How does a small protein hold on to a surface that is part greasy and part charged? This site sets a helix beside a β-strand, mixing hydrophobic side chains with arginines, acidic residues and backbone groups that need hydrogen-bond partners. It belongs to a Cyanophyceae response regulator containing a CheY-like receiver domain and an HTH DNA-binding domain.

The target sequence, possibly only part of that protein, is: MSMLAAKLNRHLKTVETFNSSDKQLKASYSQHSKHPDLLQAIIESFMDGVLILTEQGELIHANKRALRICQQFSSEQLQPKLVPLPIWRICQSLLDSRELFPEKTMIIEAEIDTHNAEVLRVRVRWLQFAQSDAPNLLITLENRSQSTKNTAFTEAQQYNLTPRESEVWSLRRANYSYKEIAAKLYITTNTVKKHLKNVYAKQQTSAWSQEERDIS

The starting design, a 68-residue minibinder, is: MILRIFGYDEDGELLFEFDFDLDDLNTRTVRFRPEDDDEPVTIKALLDGEPVEVEGDPYSATVFLDDE

Predicted structure:
């Protein structure tokens, strides 16, 4: 049992009563309505890394996954800030756009390679709270190599893709172009386009694709 | 390498512009969209001054890196 914690709580409660207005009880409950533990628990439950930065690049919050992802850059990317330079450069693109065109807010995604040759999808958008005079940056970090493989495998099973369609779709989900896919699979771009057309058709008509089994 | 992206309205007025510095980042695809999608936008993308194709919704520009 901590007597210091009890004394601090009484002191904070006394300070809050000095700011009384027409509803002292509301003011007290409003101060207790902020739950940093709940917010952190929600953010820690994300499978993606989450960073919240000021416009100057100062770290407001990072979940554990974001910290682990950022560590993947430290051996090759020397940063005076807590945020790796490749991620910060994407943030700067959004900052520059807002400076020039403040009425048109944007969401930007880019993919970068990590030190381990994994592909990281970085999404940056503005985060505005009613309490804040200046907006902050909300950054999500997704390991595209792991997510793409797992999602593409699940989708191949769900949509009954052929093995070749599954290979093409997996690469397309990883944002390879038709030309890149063709080169990687040793096929023509026309063949890639044909496979993708079949994949999209199966995705759009997945509820109707159950009737295809009655033909064979 | 600098990827520059411009968005114009139907009257040719510039609605937004942003740049990506792709040096040492190995960025392959940049995706972007306005948060409020309330009017048609014409997209122009340049990589070091040369046109790059932009695929629609979300808008994306893919940079091919040399394999060496």
């Amino acid at each position: 049992m901590s007597m210091l914690a009890a004394k601090l709580n009484r002191h904070l409660k006394t300070v809050e009563t000095f700011n009384s207005s027409d509803k002292q009880l509301k003011a007290s409950y409003s101060q207790h309505s902020k739950h940093p533990d709940l917010l952190q628990a929600i953010i820690e439950s994300f499978m993606d890394g989450v960073l919240i930065l000021t416009e100057q690049g100062e770290l407001i919050h990072a979940n554990k996954r974001a910290l682990r992802i950022c560590q993947q850059f430290s051996s090759e990317q020397l940063q005076p800030k807590l945020v790796p330079l490749p991620i910060w450069r994407i943030c700067q693109s959004l900052l520059d756009s807002r400076e020039l065109f403040p009425e048109k807010t944007m969401i930007i995604e880019a993919e970068i390679d990590t030190h381990n040759a994994e592909v990281l999808r970085v999404r940056v958008r503005w985060l505005q709270f009613a309490q804040s005079d200046a907006p902050n940056l909300l950054i999500t970090l997704e390991n595209r190599s792991q997510s793409t493989k797992n999602t593409a495998f699940t989708e191949a099973q769900q949509y009954n893709l052929t093995p070749r369609e599954s290979e093409v779709w997996s690469l397309r989900r990883a944002n390879y172009s038709y030309k890149e896919i063709a080169a990687k699979l040793y096929i023509t771009t026309n063949t890639v386009k044909k496979h993708l057309k079949n994949v999209y058709a199966k995705q759009q008509t997945s509820a109707w694709s159950q009737e295809e089994r009655d033909i064979s | 390498m600098i990827l520059r992206i411009f968005g114009y309205d139907e009257d040719g007025e510039l609605l937004f512009e942003f740049d990506f510095d792709l040096d040492d980042l190995n960025t392959r695809t940049v995706r972007f969209r306005p948060e409020d999608d309330d009017e048609p936008v014409t997209i122009k993308a340049l990589l070091d001054g040369e046109p790059v194709e932009v695929e629609g919704d979300p808008y994306s520009a893919t940079v091919f890196l040399d394999d060496e």

The structures and the binding outcomes drawn from them are all computed, not measured. Each trial modifies the incumbent, meaning the best design so far. At the outset, the binder's second strand lies against the target's helix, and its third strand pairs with the target's strand. Every target residue mentioned is numbered 85 or higher, so lower numbers belong to the binder.

Binder Phe20 rests against Ile90 and Ser93 of the target's helix. How does the F20Q variant compare with the incumbent in predicted affinity? It falls short. Gln20 lies against Arg89 instead, and the binder adopts a different pose. In this design, the ring probably helps seat the strand in a way that a polar amide does not.

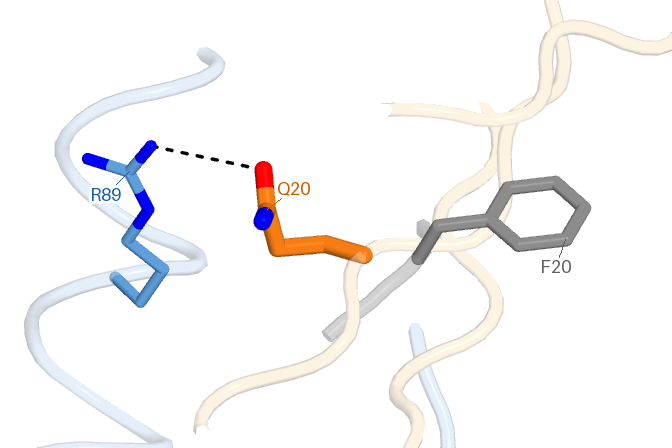
F20Q is shown beside target Arg89, with the old side chain gray, the new one orange and the target blue. These views use one predicted model apiece and draw its polar contacts as dashes; the text goes by what most predictions agree on, which may be fewer bonds.

Binder Phe16 contacts target Met106, while Asp23 has a backbone hydrogen bond with Arg89. Will the target be bound less tightly after F16L/D23H? Yes, less tightly, by prediction. The variant cannot be placed reliably on the target, so the cause could be the smaller hydrophobic side chain, the loss of an acid near arginine, or both.

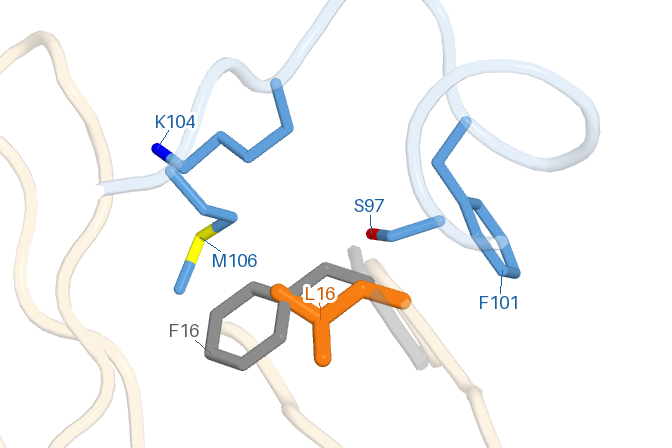
F16L is overlaid on the earlier pose, near target Ser97, Phe101, Lys104 and Met106.

Binder Asn26 sits in a loop against target Asp113, and Phe64, on the sixth strand, grazes Glu180. How does N26K/F64H alter the interaction? It leaves the modelled interaction about the same, and the incumbent stays. Lys26 keeps the Asp113 contact and adds a backbone hydrogen bond, while His64 has no lasting contact. Gains and losses elsewhere may cancel, as Asp21 meets Arg89 but Phe20 leaves Ile90.

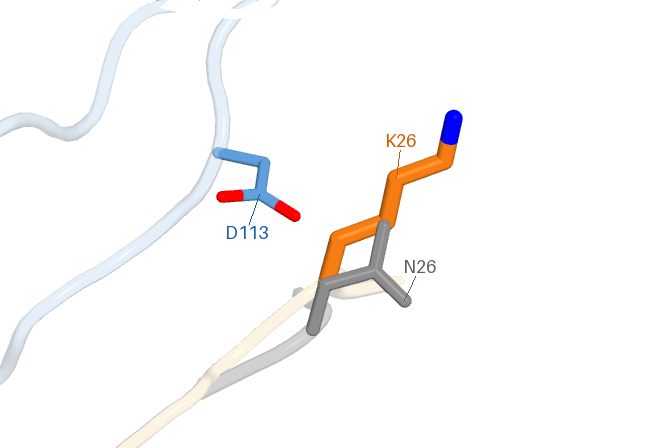
N26K is shown with target Asp113.

With binder Phe20 against Ile90 and Ser93, and Asp23 bonded to Arg89, does F20M/D23L render the binder less effective? Yes, it is predicted to be less effective, and no dependable pose emerges. Both new side chains are hydrophobic, which suggests that greasiness alone is not enough along this helix, though neither substitution can be blamed separately.

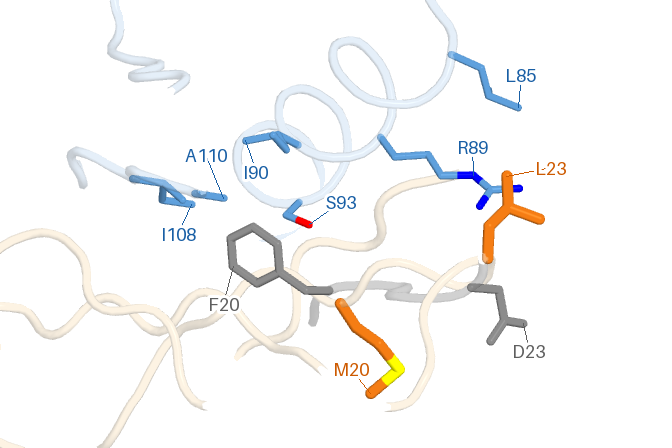
F20M/D23L is overlaid on the earlier pose, with target residues including Arg89, Ile90 and Ser93.

Binder Pro34 ends the third strand, nestled against target Lys104 and Met106. Is binding gained or reduced with P34L? Predicted binding is reduced. The pose shifts, and Leu34 only brushes Lys104, Thr105 and Met106. Proline's compact ring restricts the backbone and may hold a shape that the more flexible leucine cannot.

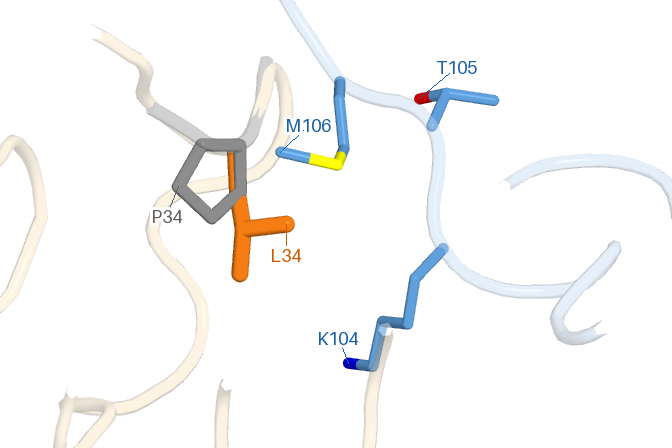
P34L is shown with target Lys104, Thr105 and Met106.

Binder Glu35 pairs its backbone with target Thr105, touches Ile107 and forms a salt bridge with Arg125. How does E35Y measure up to the incumbent? Its computed affinity falls far short, and its placement is uncertain. Tyrosine is bulky and uncharged, so a lost salt bridge and a poor fit are both plausible causes.

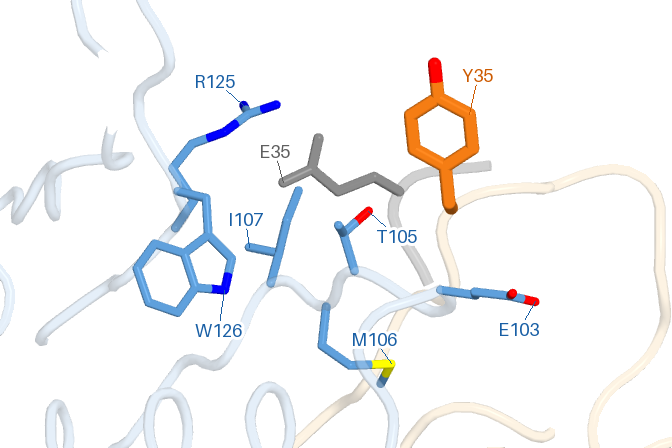
E35Y is overlaid on the earlier pose, with target residues including Thr105, Ile107 and Arg125.

Binder Thr27, in a loop, skims target Ala110, Glu111 and Ile112, while Lys44, on the fourth strand, has no steady partner on the target. Will the grip be looser after T27I/K44E? No, it is predicted to be tighter, and both substitutions enter the incumbent. Ile27 skims the same residues and Glu44 also lacks a partner, so their own contacts do not explain the gain. Elsewhere, Asp21 gains a backbone hydrogen bond with Arg89, Arg28 meets Glu111, and Phe20 leaves Ile90. The loop may settle better, but the credit belongs to the pair.

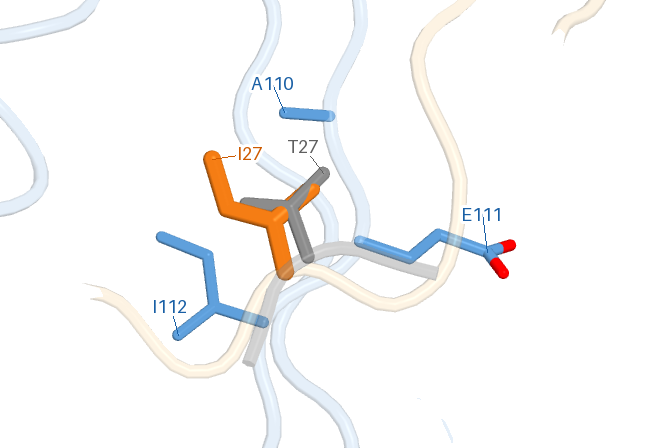
T27I is shown with target Ala110, Glu111 and Ile112.

Binder Asp19 has a backbone hydrogen bond with target Ser93. What does D19N do to the interaction? The predicted interaction is essentially unaltered, and the substitution is not kept. Asn19 makes the same bond, which apparently does not depend on a charged side chain.

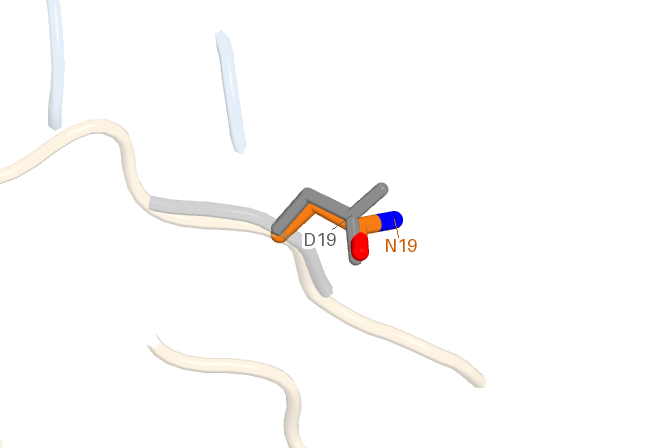
D19N is shown with no target residue near enough to be drawn.

Binder Phe18 spans helix and strand, touching target Ser93, Leu94, Ser97, Met106 and Ile108. Arg31 lies against Glu109 and pairs with its backbone. Does F18M/R31F make the binder less effective? Yes, it is expected to bind less well. Phe31 preserves the Glu109 contacts, but Met18 reaches only Ser97 and Ile108, and losses elsewhere include a salt bridge from Asp38 to Lys104. Removing the broad ring at position 18 is a likely cause, although this trial does not isolate it.

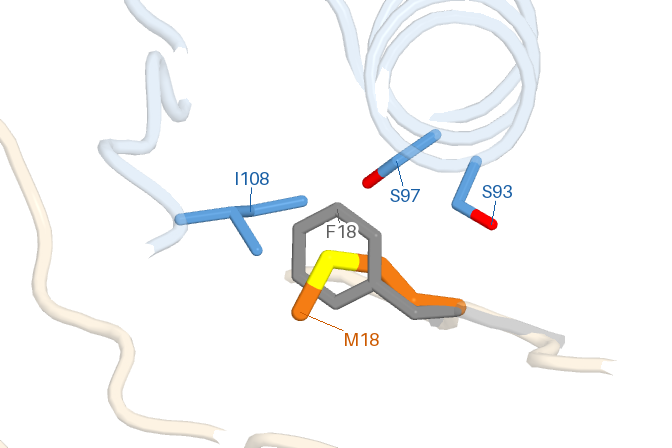
F18M is shown with target Ser93, Ser97 and Ile108.

Beside Phe18 on that patch, binder Phe20 now touches Ser93 and Ile108. Is binding gained or reduced with F18Y/F20E? It is sharply reduced in the prediction, with no trustworthy pose. Burying a hydroxyl and a carboxylate near hydrophobic residues is probably costly, since both must shed water, but their shares of the damage are unknown.

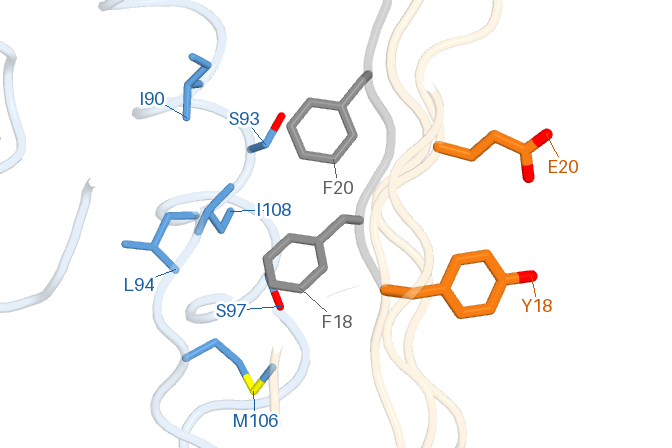
F18Y/F20E is overlaid on the earlier pose, with target residues including Ile90, Leu94, Met106 and Ile108.

Binder Asp24 makes no lasting target contact, while Arg33 leans on Ile107 and pairs with its backbone. Where does D24W/R33L stand in predicted affinity? It closely matches the incumbent, which stays. Trp24 reaches Leu85 and Arg89, and Leu33 retains the Ile107 contacts. The added packing may be offset as Asp21 loses its bond with Arg89 and Pro34 leaves Lys104.

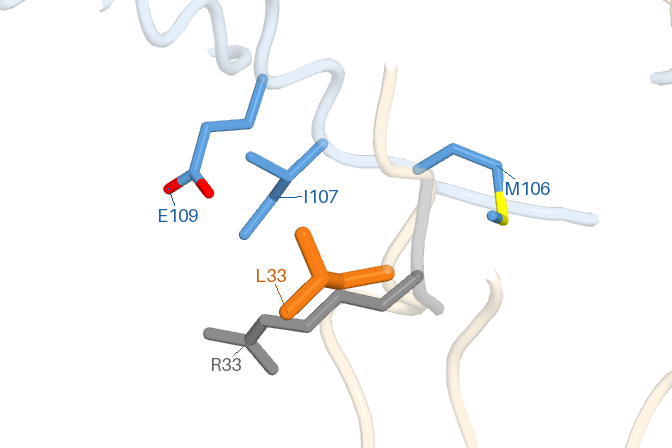
R33L is shown with target Met106, Ile107 and Glu109.

In the same loop as the unengaged Asp24, binder Asn26 touches target Asp113 and now pairs with its backbone. Will the target be held less tightly after D24L/N26W? Yes, far less tightly, according to the prediction. There is no reliable pose to explain why. Position 24 has accepted tryptophan and position 26 lysine, so the trouble may be a bulky ring at 26 or this particular hydrophobic combination.

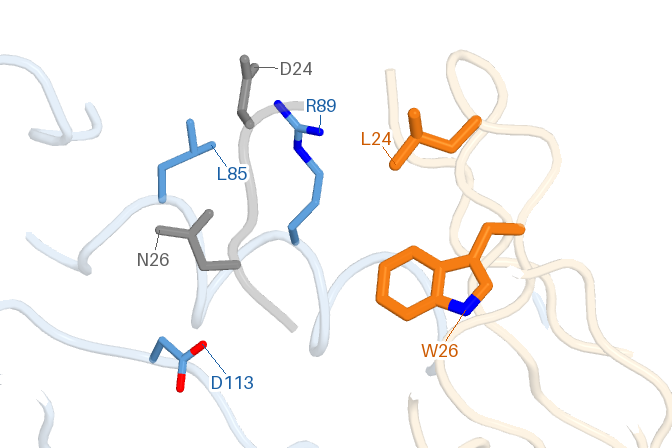
D24L/N26W is overlaid on the earlier pose, near target Leu85, Arg89 and Asp113.

Binder Phe32, on the third strand, presses against target Ile108. How does F32V alter the interaction? The modelled interaction is greatly enhanced, and this variant becomes the incumbent. Val32 only grazes Met106, Ile107 and Ile108, while Asp21 gains contact with Arg89 and Phe18 leaves Ser93. These contacts hardly account for so large a gain. Valine is small and favors β-strands, so it may let the paired strands settle together with less crowding.

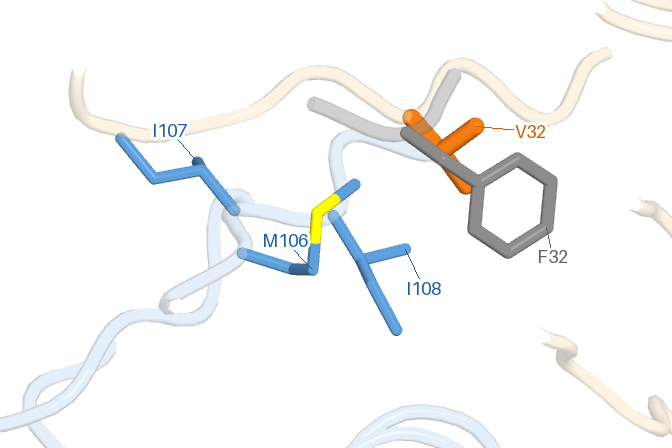
F32V is shown with target Met106, Ile107 and Ile108.

Binder Leu14 meets target Phe101, loop against loop. Does L14Q leave the binder less effective? No, it is predicted to be about equally effective, and the incumbent is retained. Gln14 still lies against the ring, suggesting that this contact does not require a strictly hydrophobic side chain. Target Lys104 gains contact with Leu15 but loses its salt bridge with Glu39.

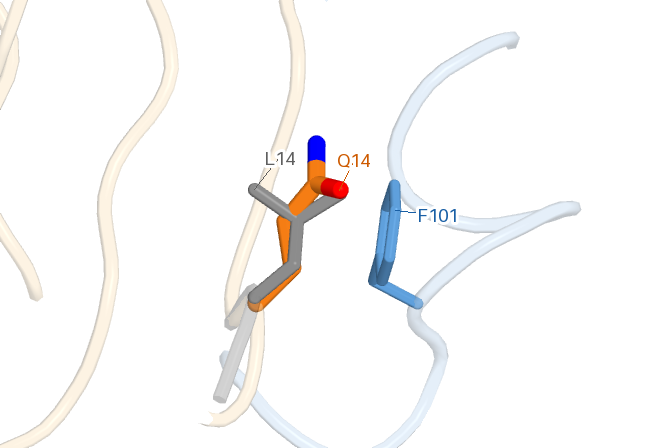
L14Q is shown with target Phe101.

The incumbent has Leu14 against target Phe101, and Phe20 against Ser93 and Ile108. Is binding gained or reduced with L14Q/F20Q? Neither: computed binding is about unchanged, and the pair is not kept. Gln14 holds the Phe101 contact, while Gln20 hydrogen-bonds to Ser93 and the backbone of Arg89. Phe18 trades Leu94 and Ser97 for Ile90 and Ser93. F20Q was harmful in the starting design, so the altered surroundings may be what lets its amide find compensating partners here.

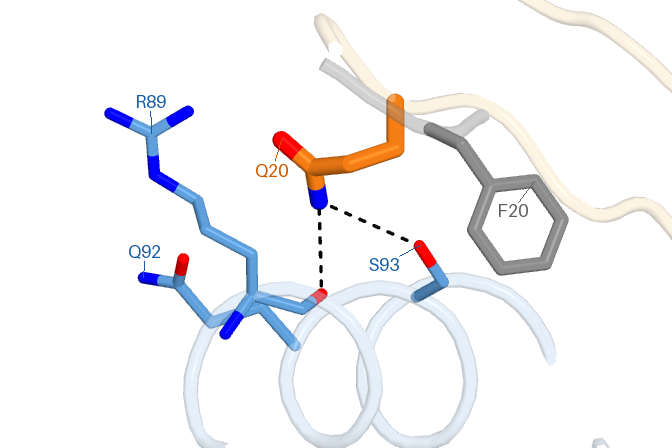
F20Q is shown with target Arg89, Gln92 and Ser93.

Binder Glu17 has a backbone hydrogen bond with target Ser97 and rests on Phe101. How does E17Q compare with the incumbent? It is a close match in predicted affinity and is not adopted. Gln17 keeps both contacts, so the charge seems dispensable. A salt bridge from Arg31 to Glu109 disappears without evident cost.

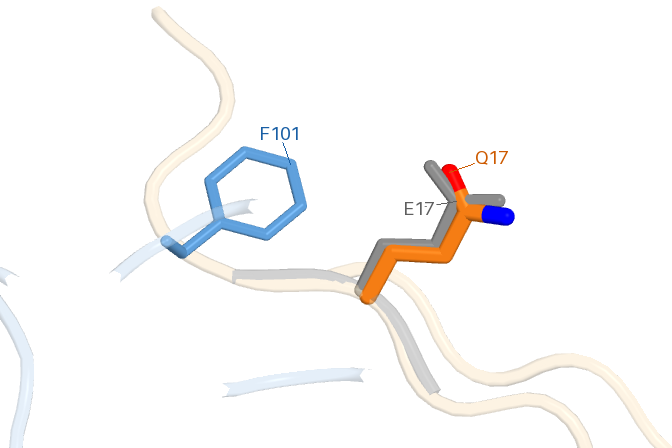
E17Q is shown with target Phe101.

Binder Glu35 still engages target Thr105, Ile107 and Arg125, while Asp38 now has no steady partner. Will the target be bound less tightly after E35D/D38E? No, about equally tightly by prediction, so the incumbent stands. Asp35 preserves the backbone pairing, packing and salt bridge, and Glu38 stays unengaged. Set beside E35Y, this suggests that an acid suits position 35 at either length.

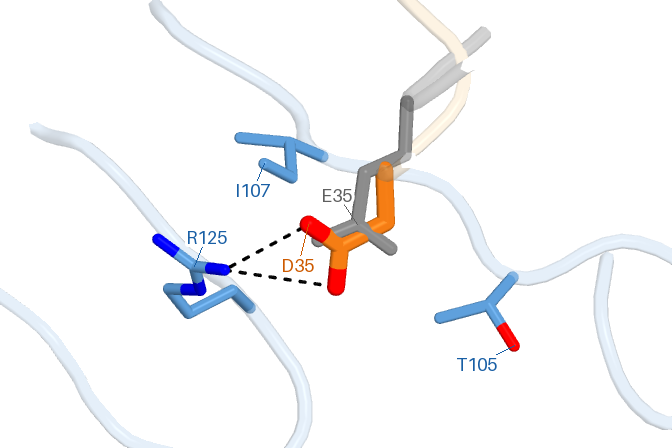
E35D is shown with target Thr105, Ile107 and Arg125.

The best design overall carries T27I/F32V/K44E. It is predicted to bind far better than the start, with a confidently modelled interface.

Its sequence is: MILRIFGYDEDGELLFEFDFDLDDLNIRTVRVRPEDDDEPVTIEALLDGEPVEVEGDPYSATVFLDDE

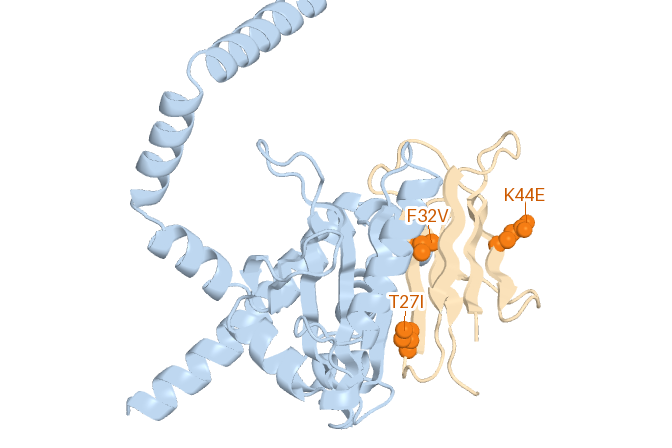
The final complex shows the target in pale blue and the binder in pale orange, with side chains that differ from the start as orange spheres.

The predictions favor a binder that pairs its backbone with the target from Thr105 to Asp113, through binder positions 26, 28, 29, 31, 33 and 35. Along that stretch they favor a compact valine over phenylalanine at 32, proline at 34, and an acid at 35 facing target Arg125. Binder Arg28 and Asp21 add salt bridges to Asp113 and Arg89, though neither position was varied. Ile27, which reaches target Ile90 in the final model, and Glu44 are supported only as a pair.

Against the helix, the predictions favor phenylalanine at 18 to span target Leu94, Met106 and Ile108, although the evidence comes from paired substitutions. Position 20 suits phenylalanine, with glutamine tolerated in a setting where it finds hydrogen bonds. Positions 14, 17, 19 and 33 appear more forgiving. The changes to avoid, by prediction, are tyrosine in place of the acid at 35, leucine at 34, added polarity at 18 and 20 together, and leucine at 24 combined with tryptophan at 26. Both pairs that replace Asp23 also lose predicted affinity, so that residue is safer kept.